# Designing a minibinder against Monocercomonoides exilis cofilin/ADF

This site on cofilin/ADF from Monocercomonoides exilis posed a problem of mixed chemistry. A binder had to cover exposed prolines and other nonpolar side chains while also accommodating glutamates, threonine hydroxyls and backbone groups that would otherwise hydrogen-bond with water. All structures and binding changes described here were computed by modelling, not measured.

Target sequence: MSYTTVGAIQVKNEEEVREVVADIKNDATETNFVVLGYEDGKSNCIQLVAKGTEGIAGVLPLMTPTFMGYAYIRVISGDAESRRPKFIFISFSGESVSLVKKGKMGTHVSSINTLFGYSHIQVQASLPSELDEADLMDKVKKASGADYDSGSNKGGYTSKVTEIKAEGSKAFSS

Starting design, 65 residues: GMTSEEMYQRHLRKTEAEAAKLLAKLESGIFESEQAREAYERFYRETRASIKLLKKLIRKAKARQ

Backbone model:
């Protein structure tokens, strides 16, 4: 067991976490999600909570009113000739988490991004209902289409931030 | 490292402990407002739903060979 400093946080068993993330990015592995959370009683120590092959469905059961953490999920999006892995970043802090803790969590997001790497969409949520699978997949599809549409388009928030390159880690959702 | 099943089991224990705390709060009958009581009921319901789903994930993890 080891703790490694990554930006503003410490990561318990960082090598294990990075191996899981590498598996998620490797299309040949079945691993398609990881959930990180905070170690009990420590507000800046991140640990591996779960990993698996259930995608979004494996993440949602962990998103309870008291949970604070992050998820990285590989999904497949696109038509038959261009099906590609897409990556979803979720920052979650349940409704019963104090405002002080939510604020501190916000200062950790960039450090978590160095662990996960790029994502096609980023979502912040306080309820599992905000992480509906159909809605998330729709956001992924729109983010992929926005790479082709360099102007704005629909009334949504995605049109003004995207565009052309969206920097890889900036989500189009609002 | 831990297997997916072991990770789900650890999280299930924590979630069951949180459900027990919520149930005790609901049984106390002492709330700052009706809105607070309704929130605790919602938290309890969501936490129990998570427990059911975690148990399903654990069964799936055990079935994988």
């Amino acid at each position: 067991m080891s703790y490694t400093t990554v930006g503003a946080i410490q990561v318990k068993n960082e090598e294990e976490v990075r191996e899981v993330v590498a598996d998620i990015k490797n299309d040949a592995t079945e691993t398609n999600f990881v959930v990180l959370g905070y170690e009990d009683g420590k507000s800046n120590c991140i640990q591996l909570v779960a990993k698996g092959t259930e995608g979004i469905a494996g993440v949602l059961p962990l998103m309870t009113p008291t949970f604070m953490g992050y998820a990285y999920i590989r999904v497949i999006s696109g038509d038959a000739e261009s099906r590609r892995p897409k990556f979803i970043f979720i920052s979650f802090s349940g409704e019963s988490v104090s405002l002080v803790k939510k604020g501190k969590m916000g200062t950790h997001v960039s450090s978590i991004n160095t662990l996960f790497g790029y994502s096609h969409i980023q979502v912040q949520a306080s309820l599992p209902s905000e992480l509906d699978e159909a809605d998330l997949m729709d956001k992924v599809k729109k983010a992929s289409g926005a790479d082709y549409d360099s102007g704005s388009n629909k009334g949504g928030y995605t049109s003004k931030v995207t565009e052309i390159k969206a920097e890889g880690s900036k989500a189009f959702s609002s | 490292g831990m297997t997916s099943e072991e990770m789900y089991q650890r999280h299930l224990r924590k979630t069951e402990a949180e459900a027990a705390k919520l149930l005790a709060k609901l049984e106390s009958g002492i709330f700052e407002s009706e809105q607070a009581r309704e929130a605790y009921e919602r938290f309890y319901r969501e936490t129990r739903a998570s427990i059911k789903l975690l148990k399903k994930l654990i069964r799936k993890a055990k079935a994988r060979q």

The binder's first helix lay along the target's L48–K51 strand. Its second crossed the target's P61 and P65, with salt bridges to the target's E54 and E95. Each variant was made from the best design so far, and every swap names a binder residue.

## M7F, F43V and L53M

The predicted call on M7F, F43V and L53M was far worse binding. Binder M7 had rested on the target's L48–K51 strand, F43 on its P65, E95 and S96, and L53 on its P61. Valine offers much less surface than phenylalanine, but without a reliable pose no single swap could be blamed. The starting design stayed.

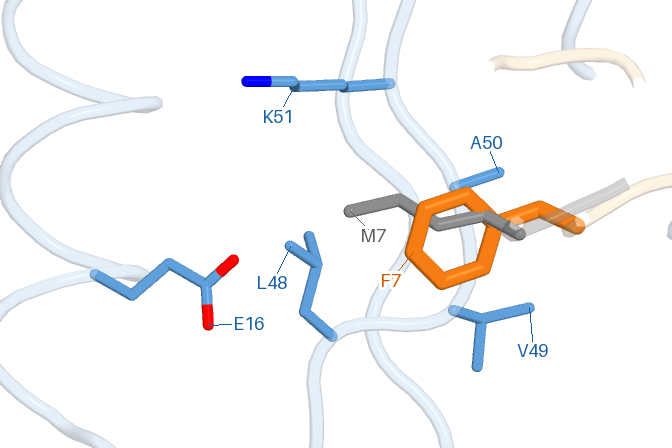
M7F beside target E16 and L48–K51, with the old side chain gray, the new one orange and target residues blue. Only one of the repeated predictions is pictured each time, with dashes for its possible hydrogen bonds; only those that persist from model to model count as bonds in the text.

## Y8K, R42N and F43I

Predicted affinity after Y8K, R42N and F43I stood far below that of the starting design. Binder Y8 had packed against target F33 and hydrogen-bonded to target E54, while binder R42 had paired with target E95. The swaps removed the rings at 8 and 43 and the charge at 42, any of which might explain why the model could not place this variant.

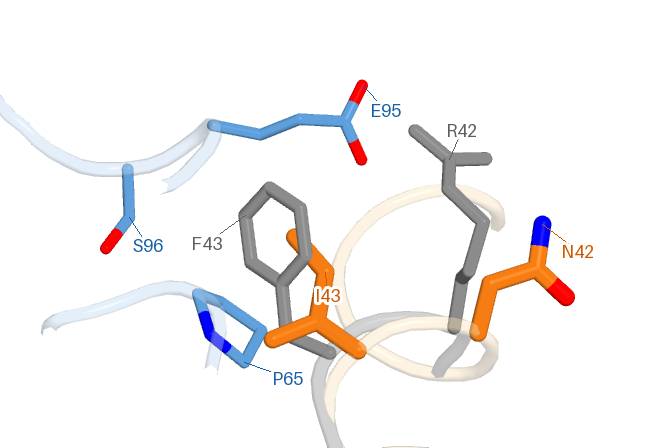
F43I and R42N, laid onto the earlier pose, near target P65, E95 and S96.

## R42I, F43A and L57F

With R42I, F43A and L57F, the modelled grip on the target was far looser, and no dependable pose emerged. Isoleucine could not form a salt bridge with target E95, and alanine left little to cover target P65. Phenylalanine also added bulk where binder L57 had met the target's E54 and P61.

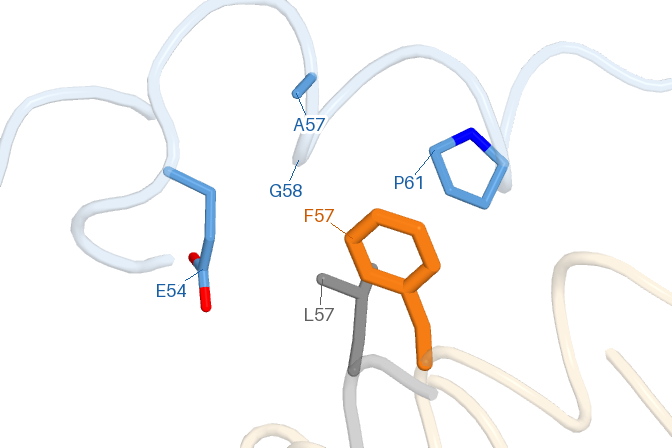
L57F near target E54, A57, G58 and P61.

## K14V, S50E and R64N

Once K14V, S50E and R64N were introduced, the predicted interaction weakened sharply, leaving the pose uncertain. Binder K14 had only grazed the target, but S50 had hydrogen-bonded to the backbone of target P61, and R64 had engaged target T53 and E54. Glutamate cannot normally donate a hydrogen bond as serine does, and asparagine lacks arginine's reach and charge, so both were plausible culprits.

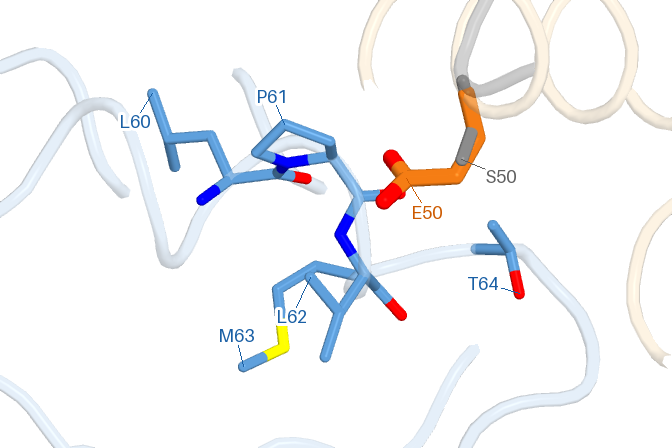
S50E, laid onto the earlier pose, beside target L60–T64.

## M7F

Modelling suggested that, upon M7F alone, the binder lost a great deal of affinity. The flexible methionine had fitted along the target's L48–K51 strand, and a rigid ring may have needed an adjustment that the starting design could not make. No trustworthy pose was available to check this.

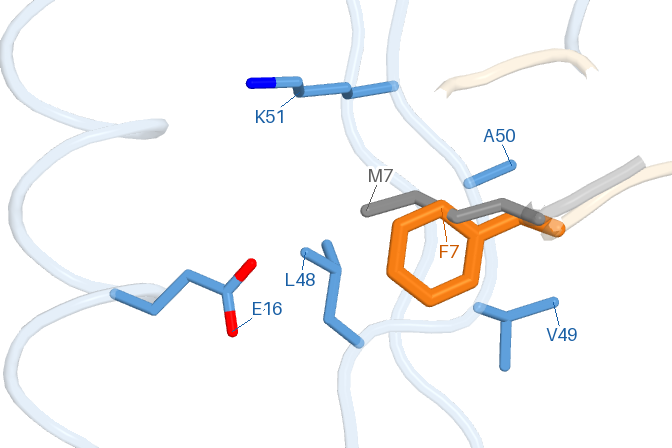
M7F next to target E16 and L48–K51.

## S4L, M7F and R10Y

What S4L, M7F and R10Y did in the model was greatly reduce binding. Binder S4 and R10 had hydrogen-bonded to the target backbone at K51 and L48, respectively, and leucine has no hydroxyl to offer. The variant could not be placed reliably, but since M7F alone had the same effect, it said little about the other swaps.

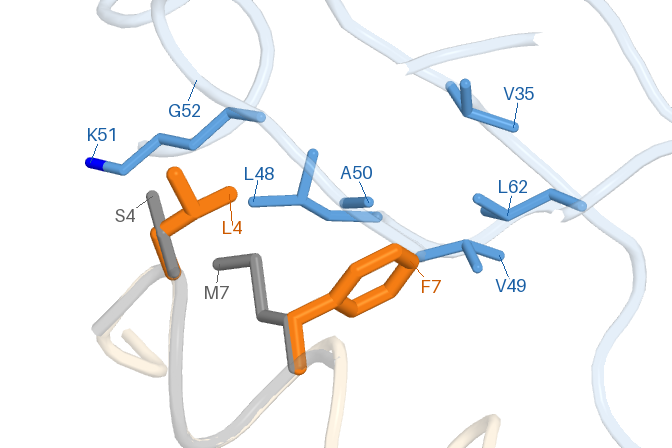
M7F and S4L, laid onto the earlier pose, near target V35, L48–G52 and L62.

## T15N, L57V and R64Y

For T15N, L57V and R64Y, the predicted call was worse, a plain loss but milder than the earlier ones. Binder T15 had only brushed target T64. Valine shortened the side chain facing target E54 and P61, and tyrosine removed the charge paired with that glutamate. Either could have mattered, though the pose was unresolved.

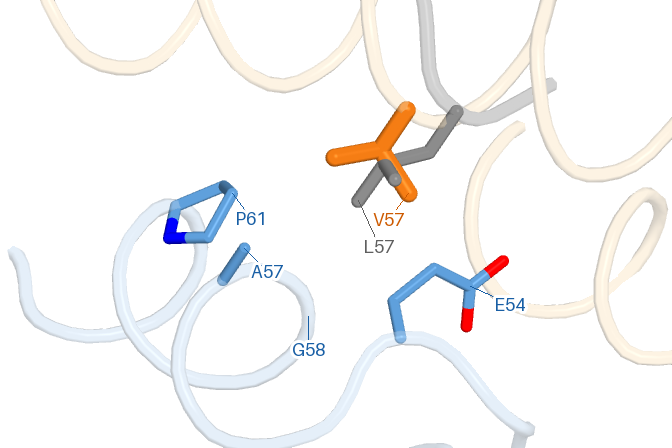
L57V near target E54, A57, G58 and P61.

## S4A, R42E and L53Y

After S4A, R42E and L53Y, computed affinity fell far below that of the best design so far. Alanine gave up the hydroxyl bonded to the backbone of target K51, glutamate reversed the charge facing target E95, and tyrosine enlarged a side chain resting on target P61. Charge repulsion was a reasonable suspect, but there was no settled pose to inspect.

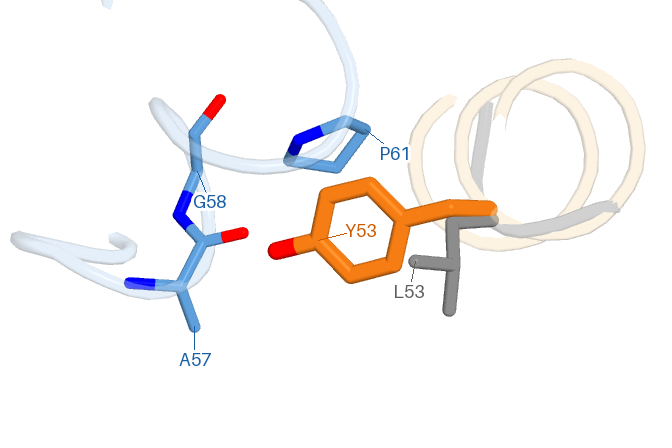
L53Y, laid onto the earlier pose, beside target A57, G58 and P61.

## K14R

The K14R variant's predicted grip was about as tight as before. Lysine had skimmed the target's D40 and Q47, and arginine skimmed its D40, T66 and F67. Binder S50 gained packing on target P61, but the arginine found no firm partner, consistent with the unchanged result. The starting design remained the best so far.

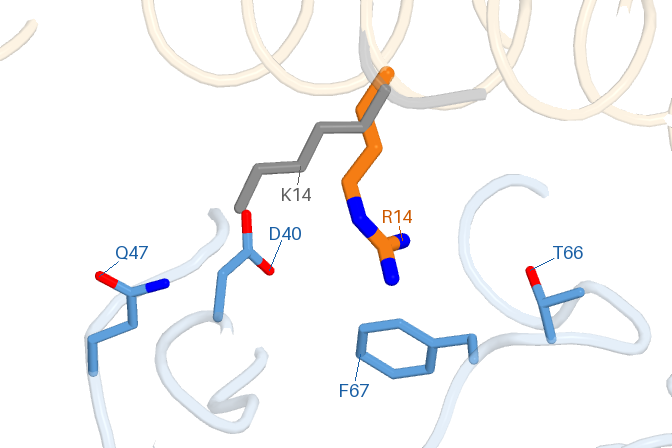
K14R near target D40, Q47, T66 and F67.

## M2Q, Y8I and R64W

With M2Q, Y8I and R64W in place, the modelled interaction weakened greatly and the binder's position became unclear. Binder M2 had been peripheral, near target E16 and K51. The other swaps removed both the hydroxyl and the positive charge that had engaged target E54, possibly leaving that carboxylate poorly satisfied.

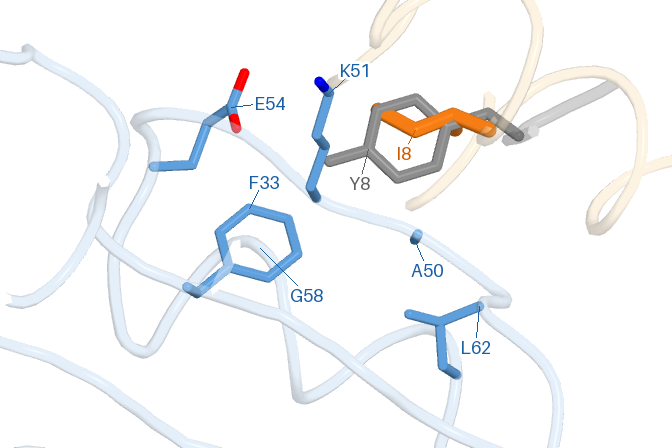
Y8I among target F33, A50, K51, E54, G58 and L62.

## A39K

Modelling suggested that the binder gained a great deal of affinity upon A39K. Neither alanine nor lysine made steady contact with the target, although binder E18, on the other helix, gained a hydrogen bond to target T64. The contacts did not explain so large a gain, which may have been indirect. A39K was carried forward.

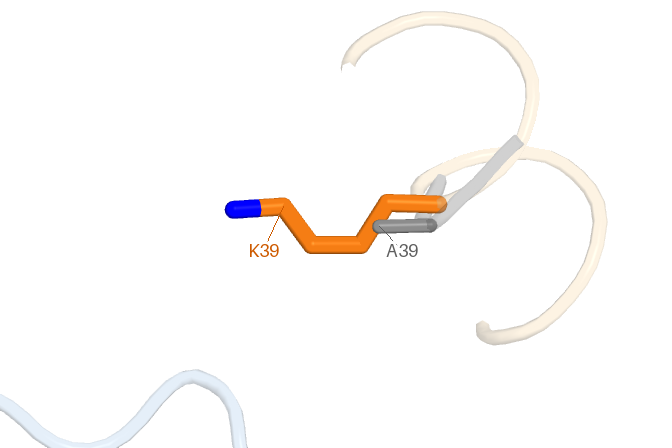
A39K, with no target residue close enough to be drawn.

## S4T

What S4T did, according to the model, was sharply reduce binding relative to the A39K design. Threonine kept the hydrogen bond to the backbone of target K51, but binder Y8 lost its bond to target E54. The added methyl group may have nudged the first helix, disturbing the tyrosine one turn away.

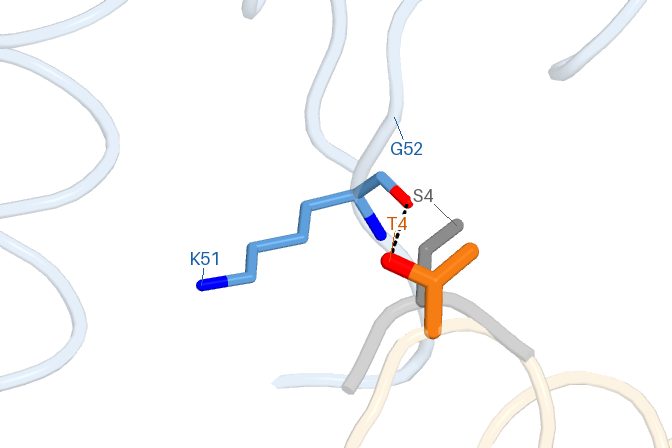
S4T beside target K51 and G52.

## S4T, Y8F and E46H

The computed call on S4T, Y8F and E46H was worse than the A39K design. Threonine again bonded to target K51. Phenylalanine packed on target F33 and E54 but lacked tyrosine's hydrogen bonds to E54 and the G58 backbone. Histidine removed a like charge near target E95, bonded to the target's M63 backbone and packed on its T64, P65 and P128. Meanwhile, binder E18 lost its hold on target T64 and T66. The loss was smaller than with S4T alone, so Y8F, E46H or both may have compensated in part.

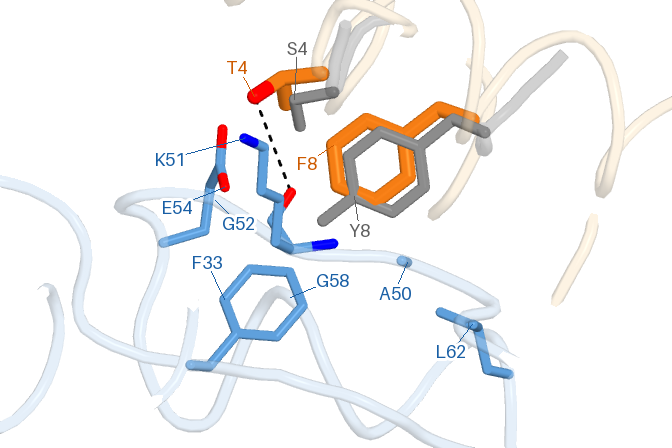
Y8F and S4T near target F33, A50–G52, E54, G58 and L62.

## K14E, E18D and E46A

Predicted affinity after K14E, E18D and E46A stood far below that of the best design so far. In that design, binder K14 formed a salt bridge with target D40, which the charge reversal abolished. The shorter aspartate at 18 still bonded to target T66 but no longer reached T64. Alanine at 46 packed on target P65, while binder Y8 and H11 lost packing on target F33 and V49, respectively. These losses apparently outweighed any relief of repulsion near target E95.

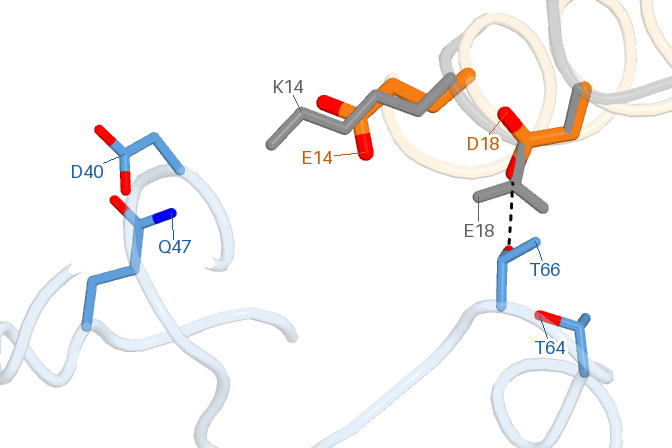
E18D and K14E near target D40, Q47, T64 and T66.

## E18S, S50I and L57Y

E18S, S50I and L57Y made the predicted grip far looser, with no credible pose. Serine was probably too short to bridge target T64 and T66 as glutamate had. Isoleucine removed the hydroxyl bonded to the backbone of target P61, and tyrosine added bulk beside target E54 and P61. Their separate costs were unknown.

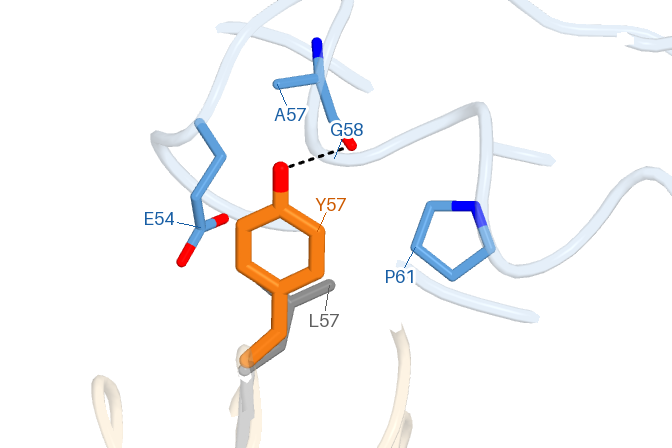
L57Y near target E54, A57, G58 and P61.

## M2L, H11N and L22Y

Once M2L, H11N and L22Y were introduced, the modelled interaction strengthened. Binder H11 had packed on target V49, L62 and F67. Asparagine kept the L62 contact and hydrogen-bonded to the V49 backbone, a natural partner for an amide. Tyrosine at 22 reached target P65, where leucine had made no steady contact, while position 2 stayed peripheral.

Elsewhere, binder R10 and E18 gained bonds to the target backbone at V49 and T66, and binder T47 packed on target T64. Binder F43 and L57 lost contact with target S96 and P61, respectively. No swap could be credited alone, and all three were carried forward.

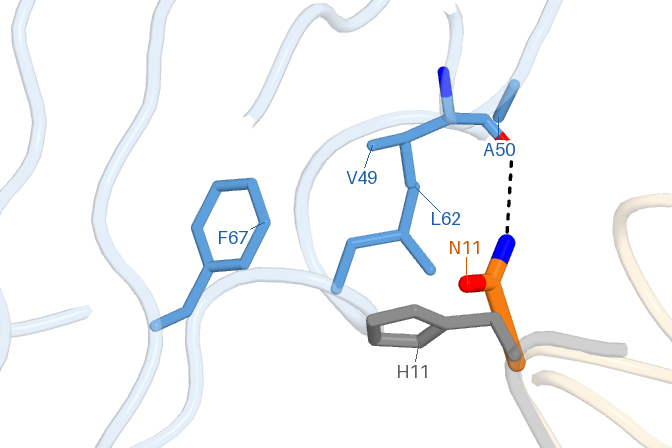
H11N near target V49, A50, L62 and F67.

## M7F, K14R and F43W

Upon M7F, K14R and F43W, the binder gained further predicted affinity. Phenylalanine covered the same target L48–K51 stretch as methionine. Arginine, replacing a lysine that now only grazed target D40, bonded to target T64 and the L62 backbone. Tryptophan kept the packing on target P65 and E95, added S96, and hydrogen-bonded to E95, presumably through its ring NH. Binder R10 lost its bonds to the target strand.

On the starting design, M7F had been very costly and K14R neutral, so the surrounding residues evidently mattered. All three swaps were kept, with their individual contributions unresolved.

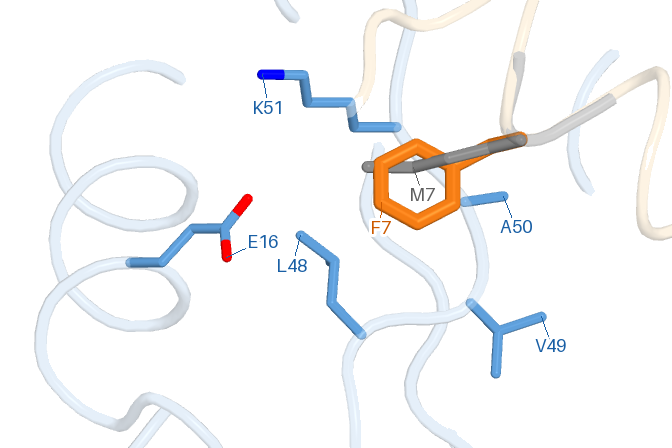
M7F beside target E16 and L48–K51.

## The final design

The last variant was the best overall, with a confidently modelled interface and far stronger predicted binding than the start. It carried M2L, M7F, H11N, K14R, L22Y, A39K and F43W.

Final sequence: GLTSEEFYQRNLRRTEAEAAKYLAKLESGIFESEQAREKYERWYRETRASIKLLKKLIRKAKARQ

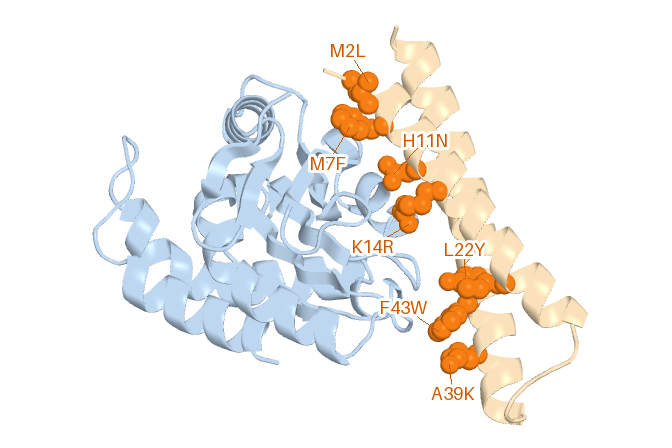
The final complex, with the target pale blue, the binder pale orange and side chains that differ from the start as orange spheres.

## What the predictions favor

On the binder's first helix, the predictions favored serine at 4 and asparagine at 11 for the target's strand backbone, with a nonpolar side chain at 7 between them. Tyrosine at 8 served both target F33 and E54. Long polar side chains, R14 and E18, reached the target's L62–T66 stretch.

Target P65 was best covered by aromatic rings at binder positions 22 and 43, and target E95 was met by binder R42 and W43. Binder S50, L53 and L54 supplied a hydroxyl and nonpolar packing at target P61, with binder L57 against target E54. Lysine at 39 was favored despite making no steady contact.

The clearest swaps to avoid were S4T, and M7F without accompanying changes. Smaller side chains at 18 or 43, loss of the hydroxyl at 8 or 50, and loss of arginine at 42 or 64 also accompanied weaker predicted binding, but only in combinations, so those cautions are less certain.